# Tuning a nanobody against hydroxyacylglutathione hydrolase

The target is hydroxyacylglutathione hydrolase from *Hyphomonas neptunium*, an enzyme also known as glyoxalase II. The site is made mostly of loops, bordered by parts of several helices.

Target sequence: MSVLIEIHQFPCLNDNYGYLVHEPGSGRTIAIDTPDAAVYLAEAEKMSWTISEIWNTHWHPDHAGGNLKIKEATGCKIIGPAGEADKIPGIDRRVKGGDTVELGGATATVIDVPGHTLGHIAFHFPDQEAAFVGDAVFALGCGRVFEGTMEMMWESLKRIKKLPKKTQLYCAHEYTASNAKFAVTIEPENKALKEYVAWIEKRRAEDKPTVPALLERELETNPFLRADLPEMQLAMGHAGNAAATFGEIRGRKDRF

Starting nanobody: QVQLQESGGGLVQPGGSLRLSCAASGRILSIKEVSWFRQAPGKEREFVAVAFLEVGFTFYADSVQGRFTVSRDDAKNTVYLQMNSLKPEDTAVYYCAIIVTVAGLGAFEYWGQGTQVTVSA

This is the structural model for those sequences.
């Protein structure tokens, strides 16, 4: 039997999701990223939770910008990516791929997922079937290759693809409907994608979240996770080369 | 539908200045992020600058820090990249990209077509 965690997902800024994760056995609570300190503090108060740690996926201000205000209010410790630690406000502990971090009785494994930023990490709770992936991957999308290279981002997405198929991906933005508009141009004949788009349209018409996203469904529908398929490689003009296929798909999205 | 048009590129001598413009047209409710990238021949596209408008933060690549400045004119839906103290290494096609919020649909990423900047002795 696995330790229970409670994931409180809430809107932040225009299209971010904020995350407070609580382990009831220990009574400990973490924030995964900090897009808006005031919202995080209000949501923690609403849940009667005290934020003990912040876990940052990457340095961008809509992820780490609330760090110092929350730390001032709570005394929390800040865990962040070693590869960009100098850009993480208030960092107390540096972690990298293969490290573990604890939320009470629950253990997360850190995964290096560079590309969007050079030090970007994800937190995977294997026993709770959850991964917090920041801006590395979105439902039907992936982060812009901002600081890294296309090859680097593809290697990072491969690490996410290797997670157990039932893993729920908690990404940082509600980009799914816009990503779907692009995705259908890459695989217009994909039946699973067509069904997913219909579900997304219904969810968003009701102003409901499309996050978390099931990895199994993303593997069947997300074009950025399908660059290793021979038919995708041929369609993109890069037979036998998954990284170049990914780069073509990302490049088409950038021009879309 | 949103379209971006970059302008203001051209030929300039080392040490000179240029101001790039990125004008957005179409139905825009709000811009949440503006970024500039550049691509030199035979190289991968590289990050130049980003303005995170929701949080009021601007960040520059190390290679341009102190020389380039992002600004905007919200009334004209136009973003600027002021490039000072230009070097031959700044020669590239410059692209702007924006992320906009569209009511009921979420956020969309748009890219311009690019404008050439050439810095030559």
């Amino acid at each position: 039997m696995s330790v229970l965690i409670e994931i409180h997902q809430f809107p932040c800024l225009n299209d971010n999701y904020g995350y407070l994760v609580h382990e009831p056995g220990s009574g400990r609570t973490i924030a995964i990223d900090t897009p808006d300190a005031a919202v995080y503090l209000a949501e923690a108060e609403k849940m009667s939770w005290t934020i003990s740690e912040i876990w940052n996926t990457h340095w961008h201000p809509d992820h780490a910008g609330g760090n110092l205000k929350i730390k001032e209010a709570t005394g929390c410790k800040i865990i962040g990516p070693a590869g960009e630690a100098d850009k993480i406000p208030g960092i107390d502990r540096r972690v990298k791929g293969g490290d573990t971090v604890e939320l009470g009785g629950a253990t997360a494994t850190v995964i290096d997922v560079p590309g969007h930023t050079l030090g970007h990490i994800a937190f995977h709770f294997p026993d709770q079937e959850a991964a917090f992936v920041g801006d590395a991957v979105f439902a039907l999308g992936c982060g812009r290759v901002f600081e890294g290279t296309m090859e680097m981002m593809w290697e990072s997405l491969k690490r996410i693809k290797k997670l157990p198929k039932k893993t729920q991906l908690y990404c940082a933005h509600e980009y799914t409907a816009s990503n779907a508009k692009f995705a259908v141009t890459i695989e217009p004949e994909n039946k699973a994608l067509k069904e997913y788009v219909a579900w997304i349209e219904k969810r968003r018409a009701e102003d409901k979240p499309t996050v978390p996203a099931l990895l199994e469904r993303e593997l069947e529908t997300n074009p950025f996770l399908r660059a290793d398929l021979p038919e995708m490689q041929l369609a993109m003009g890069h037979a036998g080369n998954a990284a170049a296929t990914f780069g073509e798909i990302r490049g088409r999205k950038d021009r879309f | 539908q949103v379209q971006l048009q970059e302008s203001g590129g051209g030929l300039v001598q080392p040490g000179g200045s240029l101001r790039l413009s990125c004008a957005a047209s179409g139905r825009i409710l709000s811009i949440k992020e503006v970024s500039w990238f550049r691509q030199a021949p035979g190289k991968e596209r590289e990050f130049v600058a980003v303005a995170f408008l929701e949080v009021g933060f601007t960040f520059y690549a190390d290679s341009v820090q102190g020389r380039f400045t992002v600004s905007r004119d919200d009334a004209k839906n136009t973003v600027y990249l002021q490039m000072n103290s230009l070097k031959p290494e700044d020669t590239a096609v410059y692209y702007c990209a924006i992320i906009v919020t569209v009511a009921g649909l979420g956020a969309f990423e748009y890219w311009g077509q690019g404008t050439q900047v050439t810095v030559s002795a």

Residues are numbered sequentially along each chain, not by an antibody scheme. All structures and binding effects here are computed, and would need experiments to confirm them. Each variant is built on the current lead, initially the starting nanobody, and compared with it. Substitutions are always in the binder.

## 1. Ser35→Arg

Ser35, in CDR1, hydrogen-bonds to the target's Arg144. With arginine here, the model finds the nanobody much less likely to bind, and the change is dropped. No reliable binding pose emerges, plausibly because a long, positive side chain both crowds and repels Arg144.

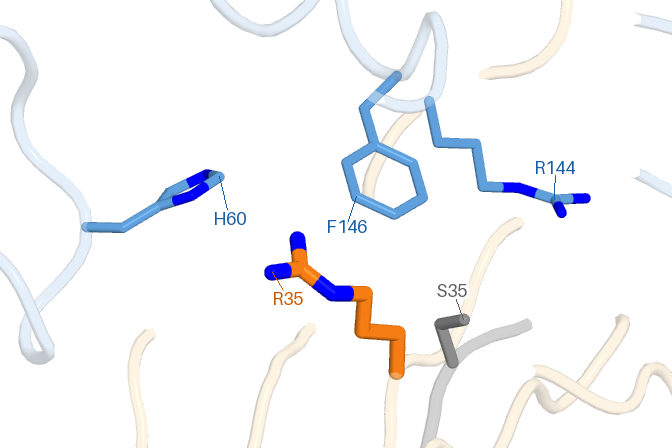
Ser35→Arg near His60, Arg144 and Phe146, with the old side chain gray, the new one orange and target residues blue. These views use one predicted model apiece and draw its polar contacts as dashes; the text counts only contacts that most of the models share.

## 2. Leu105→Ile

Leu105, in CDR3, only grazes the target's Ala177 and Ser178. The predicted chance of binding is essentially unchanged, so leucine stays. Isoleucine brushes Ala177 and Lys181 just as lightly, suggesting that reshaping a side chain of this size adds little.

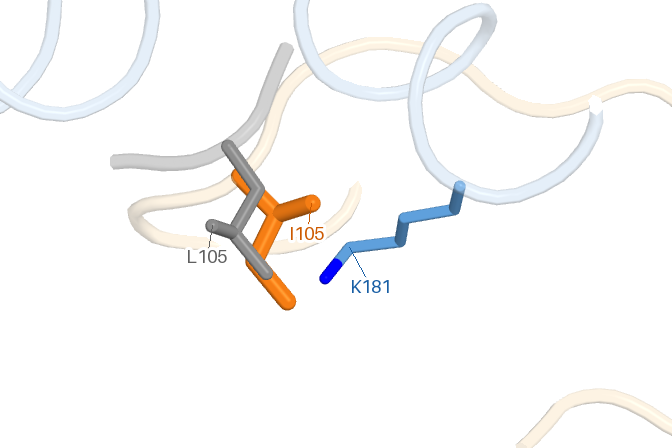
Leu105→Ile beside the target's Lys181.

## 3. Phe52→Lys

Phe52, in CDR2, rests against the target's His60 and Pro61. By the model, this variant is less likely to bind, and it is set aside. Lysine keeps the His60 contact and forms a salt bridge with the target's Asp62, but leaves Pro61. Binder Arg45 also loses its salt bridge to Asp254, and Val50 its packing on Phe146. The new charge pair apparently cannot cover those losses.

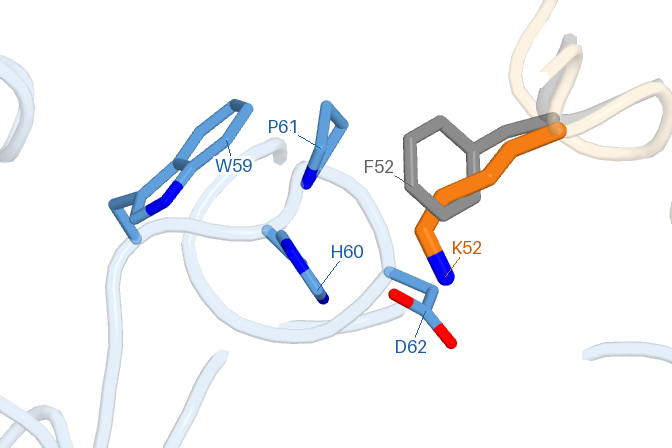
Phe52→Lys with the target's Trp59, His60, Pro61 and Asp62.

## 4. Ser30→Tyr/Ala107→Gly

Ser30, in CDR1, makes faint contact with the target's Asn14. Ala107, in CDR3, packs against Tyr175 and hydrogen-bonds to Ser178 through its backbone. The pair is more likely to bind, by the model, and becomes the current lead. Tyr30 lies against Asn14, while Gly107 makes a backbone-to-backbone hydrogen bond with Glu174. The larger ring, the more flexible loop or both could be responsible.

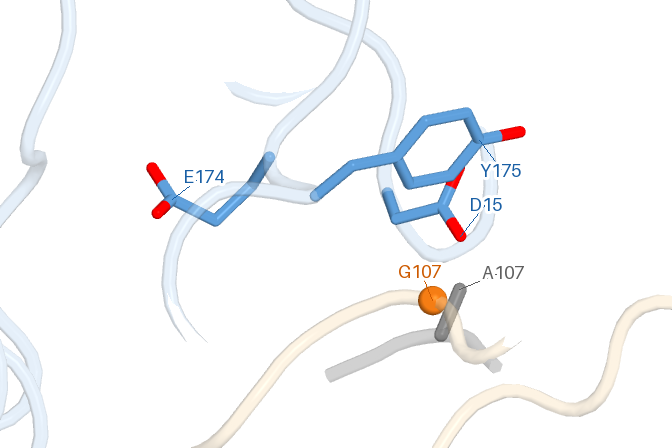
Ala107→Gly near the target's Asp15, Glu174 and Tyr175.

## 5. Phe52→Val/Phe108→Leu

Phe52 covers the target's His60 and Pro61, and CDR3's Phe108 sits on Ser178 and Lys181. Binding becomes far less likely in the model, so both rings stay. The variant has no convincing pose. Shrinking two side chains may remove too much contact surface, though neither can be blamed alone.

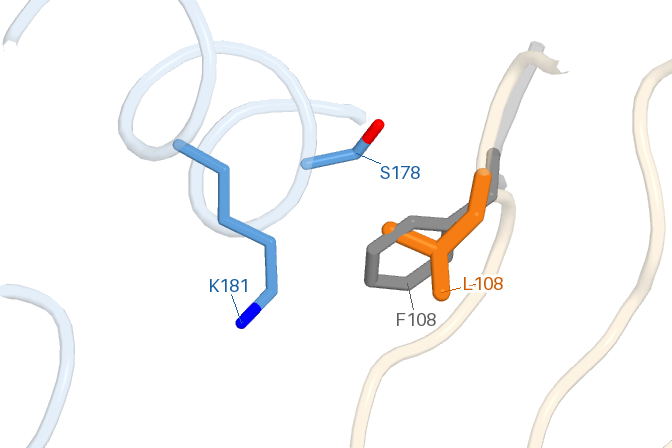
Phe108→Leu beside the target's Ser178 and Lys181.

## 6. Phe108→His

This time only Phe108, the ring against the target's Ser178 and Lys181, changes. The model rates binding about as likely as before, and the lead stands. Histidine packs on Ser178 and hydrogen-bonds to it, but gives up Lys181. The polar bond may roughly offset the lost packing.

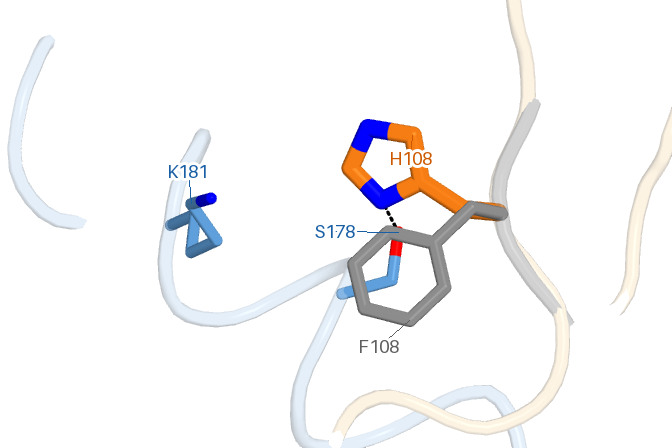
Phe108→His with the target's Ser178 and Lys181.

## 7. Thr101→Leu

Thr101, in CDR3, lies against the target's Asn14. Leucine makes the nanobody less likely to bind, according to the model, and is not kept. It touches both Asn14 and Asp15, and binder Glu54 ends up near the like-charged Asp15. A greasy side chain may suit this polar loop poorly, but the contacts give no firm explanation.

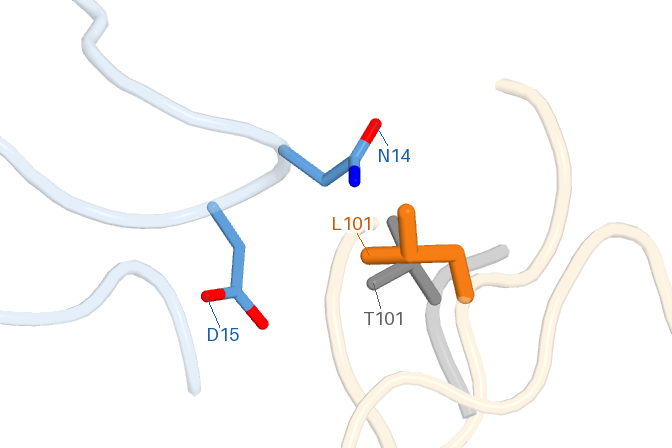
Thr101→Leu next to the target's Asn14 and Asp15.

## 8. Leu105→Phe

In the current lead, Leu105 just skims the target's Glu174 and Ala177. With phenylalanine, the design is more likely to bind in the model and takes over as lead. The ring packs against Ala177 and Lys181, probably spanning a gap that leucine and isoleucine could not. Glu54 again sits near Asp15, so that closeness alone need not be costly.

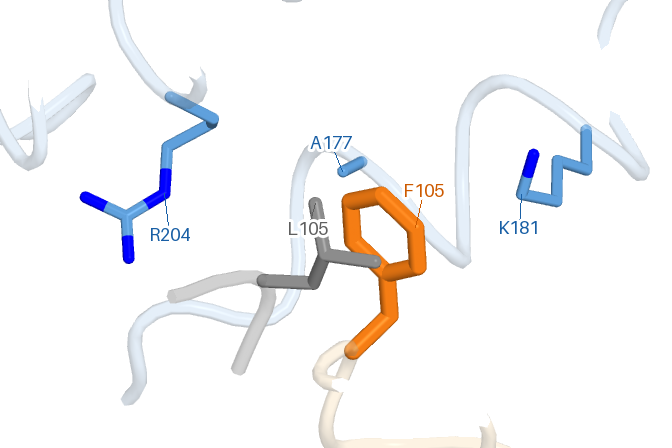
Leu105→Phe among the target's Ala177, Lys181 and Arg204.

## 9. Val55→Gly

Val55, in CDR2, leans on the target's Pro61. The modelled likelihood of binding falls sharply, and valine is retained. Glycine makes no lasting contact, and neighboring Glu54 loses its hydrogen bond to the backbone of the target's Asn14. Valine probably both supplies hydrophobic contact and steadies the loop.

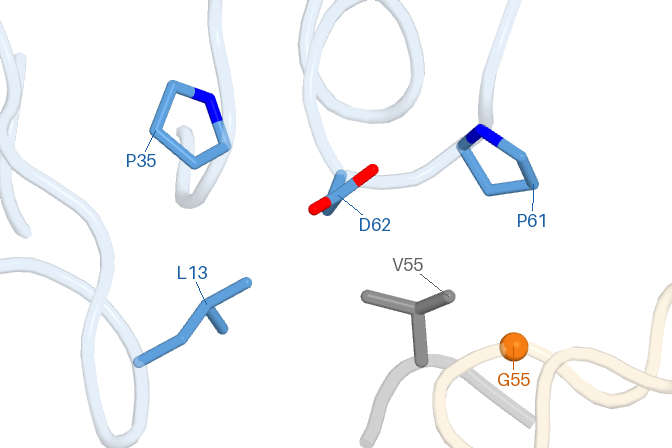
Val55→Gly near the target's Leu13, Pro35, Pro61 and Asp62.

## 10. Gly106→Trp/Gly107→Ser

Gly106 hydrogen-bonds through its backbone to the target's Ser178, while Gly107 lightly touches Asp15, Tyr175 and Ser178. This variant is much less likely to bind, by the model, and goes no further. It finds no dependable pose. CDR3 may run too close to the target here for added bulk, or may need glycine's flexibility.

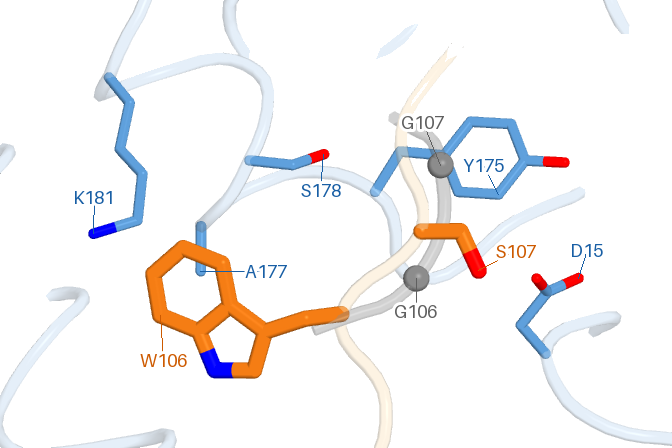
Gly106→Trp/Gly107→Ser laid onto the earlier design's pose, near the target's Asp15, Tyr175, Ala177, Ser178 and Lys181.

## 11. Lys32→Leu/Tyr110→Pro

Lys32, in CDR1, forms salt bridges with the target's Asp15 and Asp62 and a hydrogen bond with Asn16. Tyr110, in CDR3, has no persistent target contact. The model makes binding far less likely, and both changes are discarded. Leu32 merely packs on Asn14, Pro110 stays clear of the target, and binder Ser35 loses its bond to Arg144. Removing a positive charge from an acidic patch is a plausible cause, but proline could also distort CDR3.

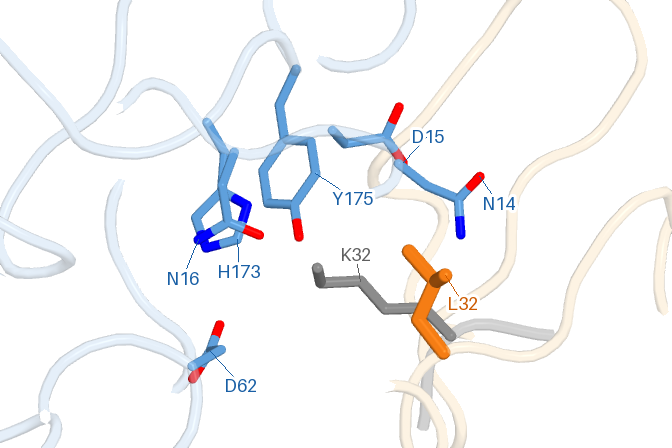
Lys32→Leu with the target's Asn14, Asp15, Asn16, Asp62, His173 and Tyr175.

## 12. Phe52→Met/Val55→Asn

Phe52 now packs against the target's Trp59, His60 and Pro61, with Val55 also on Pro61. Together the substitutions leave the nanobody much less likely to bind in the model, so the lead is unchanged. No credible pose is found. Losing valine's hydrophobic contact would fit the Val55→Gly result, though methionine may contribute.

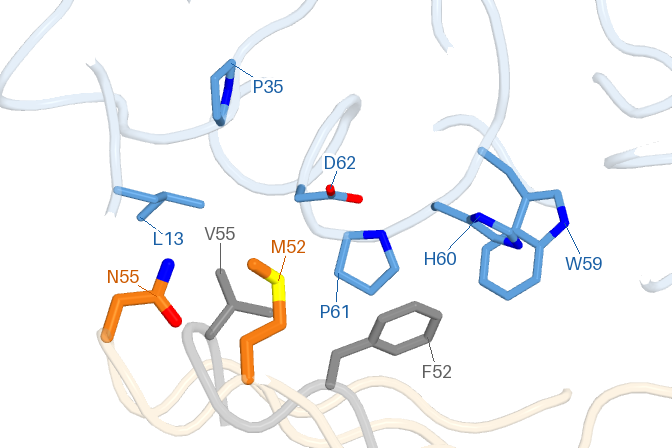
Phe52→Met/Val55→Asn near the target's Leu13, Pro35, Trp59, His60, Pro61 and Asp62.

## 13. Phe52→Gln

Here Phe52 alone is replaced, removing its ring from the target's Trp59, His60 and Pro61. By the model, the result is more likely to bind, and it becomes the current lead. Glutamine hydrogen-bonds to both the side chain and backbone of the target's Asp62, while binder Phe59 picks up His60 and Pro61. Lysine also reached Asp62, so the advantage probably lies in the amide's hydrogen-bond geometry and in a neighbor taking over the ring's packing.

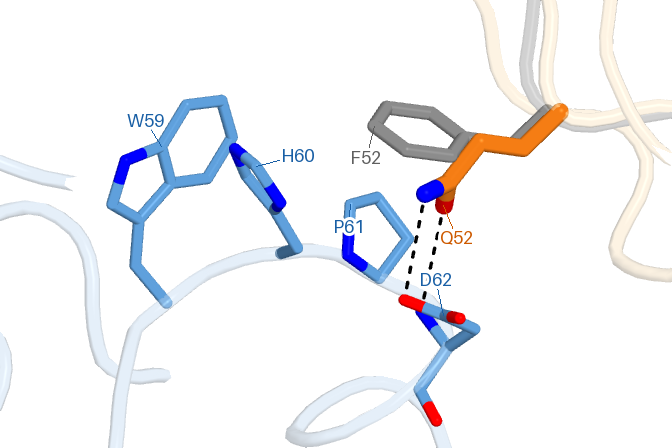
Phe52→Gln with the target's Trp59, His60, Pro61 and Asp62.

## 14. Val50→Leu/Ile99→Pro

Val50, in CDR2, touches the target's Phe146, and Ile99, in CDR3, lies against Arg144. The predicted chance of binding drops steeply, and neither change is adopted. The model cannot place this variant with confidence. Leucine might crowd Phe146, or proline might disrupt the base of CDR3.

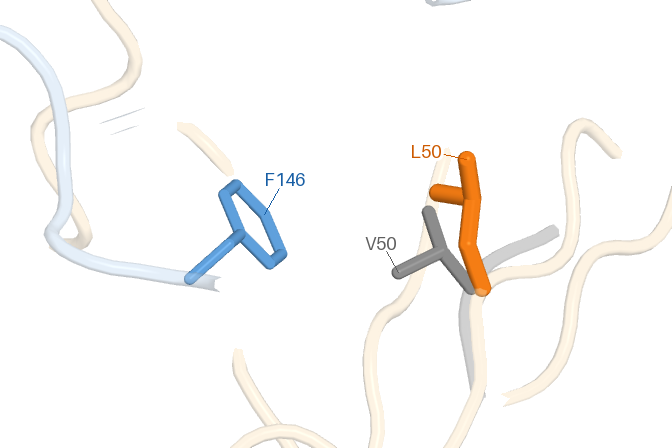
Val50→Leu laid onto the earlier design's pose, beside the target's Phe146.

## 15. Gly56→Asp/Phe57→Asp

In CDR2, Gly56 makes no steady target contact and Phe57 packs on the target's Pro61. The model judges this variant more likely to bind, making it the current lead. Asp56 stays off the target, and Asp57 still touches Pro61. Elsewhere, hydrogen bonds reshuffle: binder Lys32 trades Asn16 for Tyr175, Glu54 gains one to Asn14 and Gly104 to Arg204, while Thr101 and Gly106 lose theirs. The aspartates' own contacts do not explain the gain.

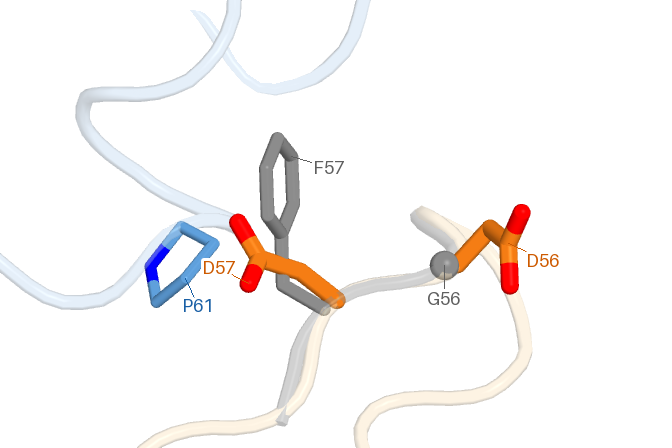
Gly56→Asp/Phe57→Asp near the target's Pro61.

## 16. Tyr30→Ser/Phe105→Leu

Both positions return to their starting residues. Tyr30 packs on and hydrogen-bonds to the target's Asn14, while Phe105 covers Ala177 and Lys181 and bonds to Ser178 through its backbone. The reverted design is less likely to bind, by the model, so the lead holds. Ser30 loses touch with the target, and Leu105 keeps only Ala177. This fits the earlier gain from Phe105, but leaves Tyr30's share uncertain.

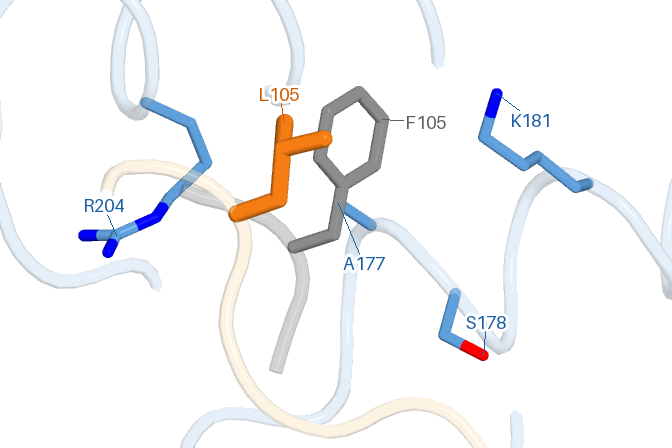
Phe105→Leu with the target's Ala177, Ser178, Lys181 and Arg204.

## 17. Gly107→Leu

Gly107 hydrogen-bonds through its backbone to the target's Ser178. Leucine makes binding much less likely in the model, and glycine remains. No trustworthy pose appears. Since alanine was accommodated in the starting nanobody, the position probably has room for only a very small residue.

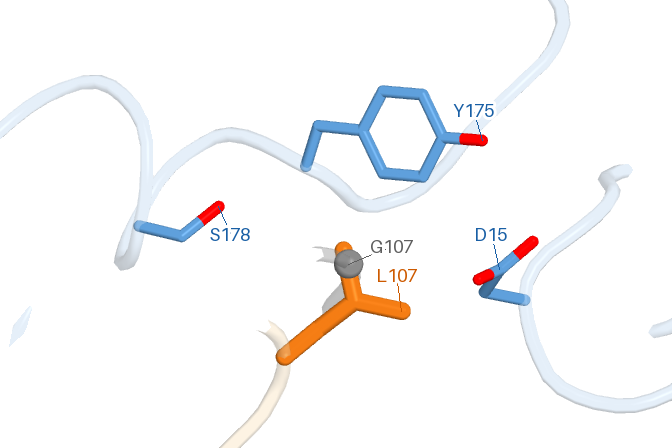
Gly107→Leu near the target's Asp15, Tyr175 and Ser178.

## The final design

The best design is variant 15, carrying Ser30→Tyr/Phe52→Gln/Gly56→Asp/Phe57→Asp/Leu105→Phe/Ala107→Gly. By the model, it is far more likely to bind than the starting nanobody, and its interface is predicted with confidence.

Final sequence: QVQLQESGGGLVQPGGSLRLSCAASGRILYIKEVSWFRQAPGKEREFVAVAQLEVDDTFYADSVQGRFTVSRDDAKNTVYLQMNSLKPEDTAVYYCAIIVTVAGFGGFEYWGQGTQVTVSA

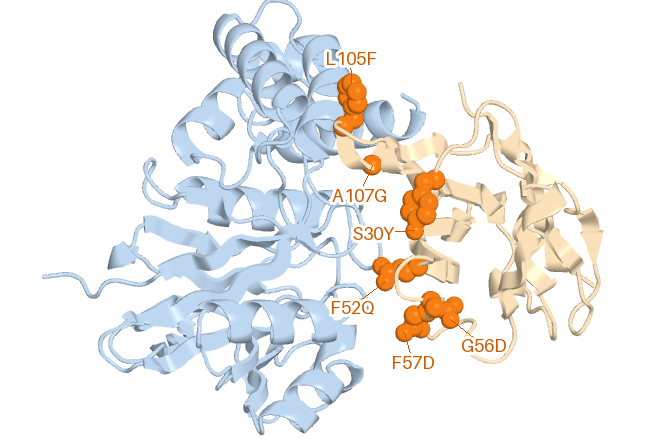
The whole final complex, with the target pale blue, the binder pale orange and side chains that differ from the start as orange spheres.

## What this target wants from a binder

Along the target's Ala177–Lys181 stretch, the predictions favor an aromatic ring at binder position 105 and a very small residue at 107, letting the CDR3 backbone reach Ser178. Phenylalanine and histidine serve about equally at 108.

Around the target's Pro61 and Asp62, they favor glutamine at 52 for hydrogen bonding and valine at 55 for packing, supported by Phe59. Aspartates at 56 and 57 are favored as a pair, for unclear reasons. At the target's Asn14 and Asp15, the preferred set is Tyr30, Lys32 and Thr101, although only the threonine was tested alone.

The target's Arg144 is met by a small, polar Ser35 and a salt bridge from Glu33, and its Phe146 by hydrophobic Phe37, Phe47 and Val50. Binder Arg45 and Glu109 pair with Asp254 and Arg250, respectively. Most of these binder positions were never varied.

The predictions argue against arginine at 35, lysine at 52, glycine at 55 and leucine at 101 or 107. Bulk at 106, prolines in CDR3 and removing the charge at 32 also warrant caution, though each was tried only alongside another substitution.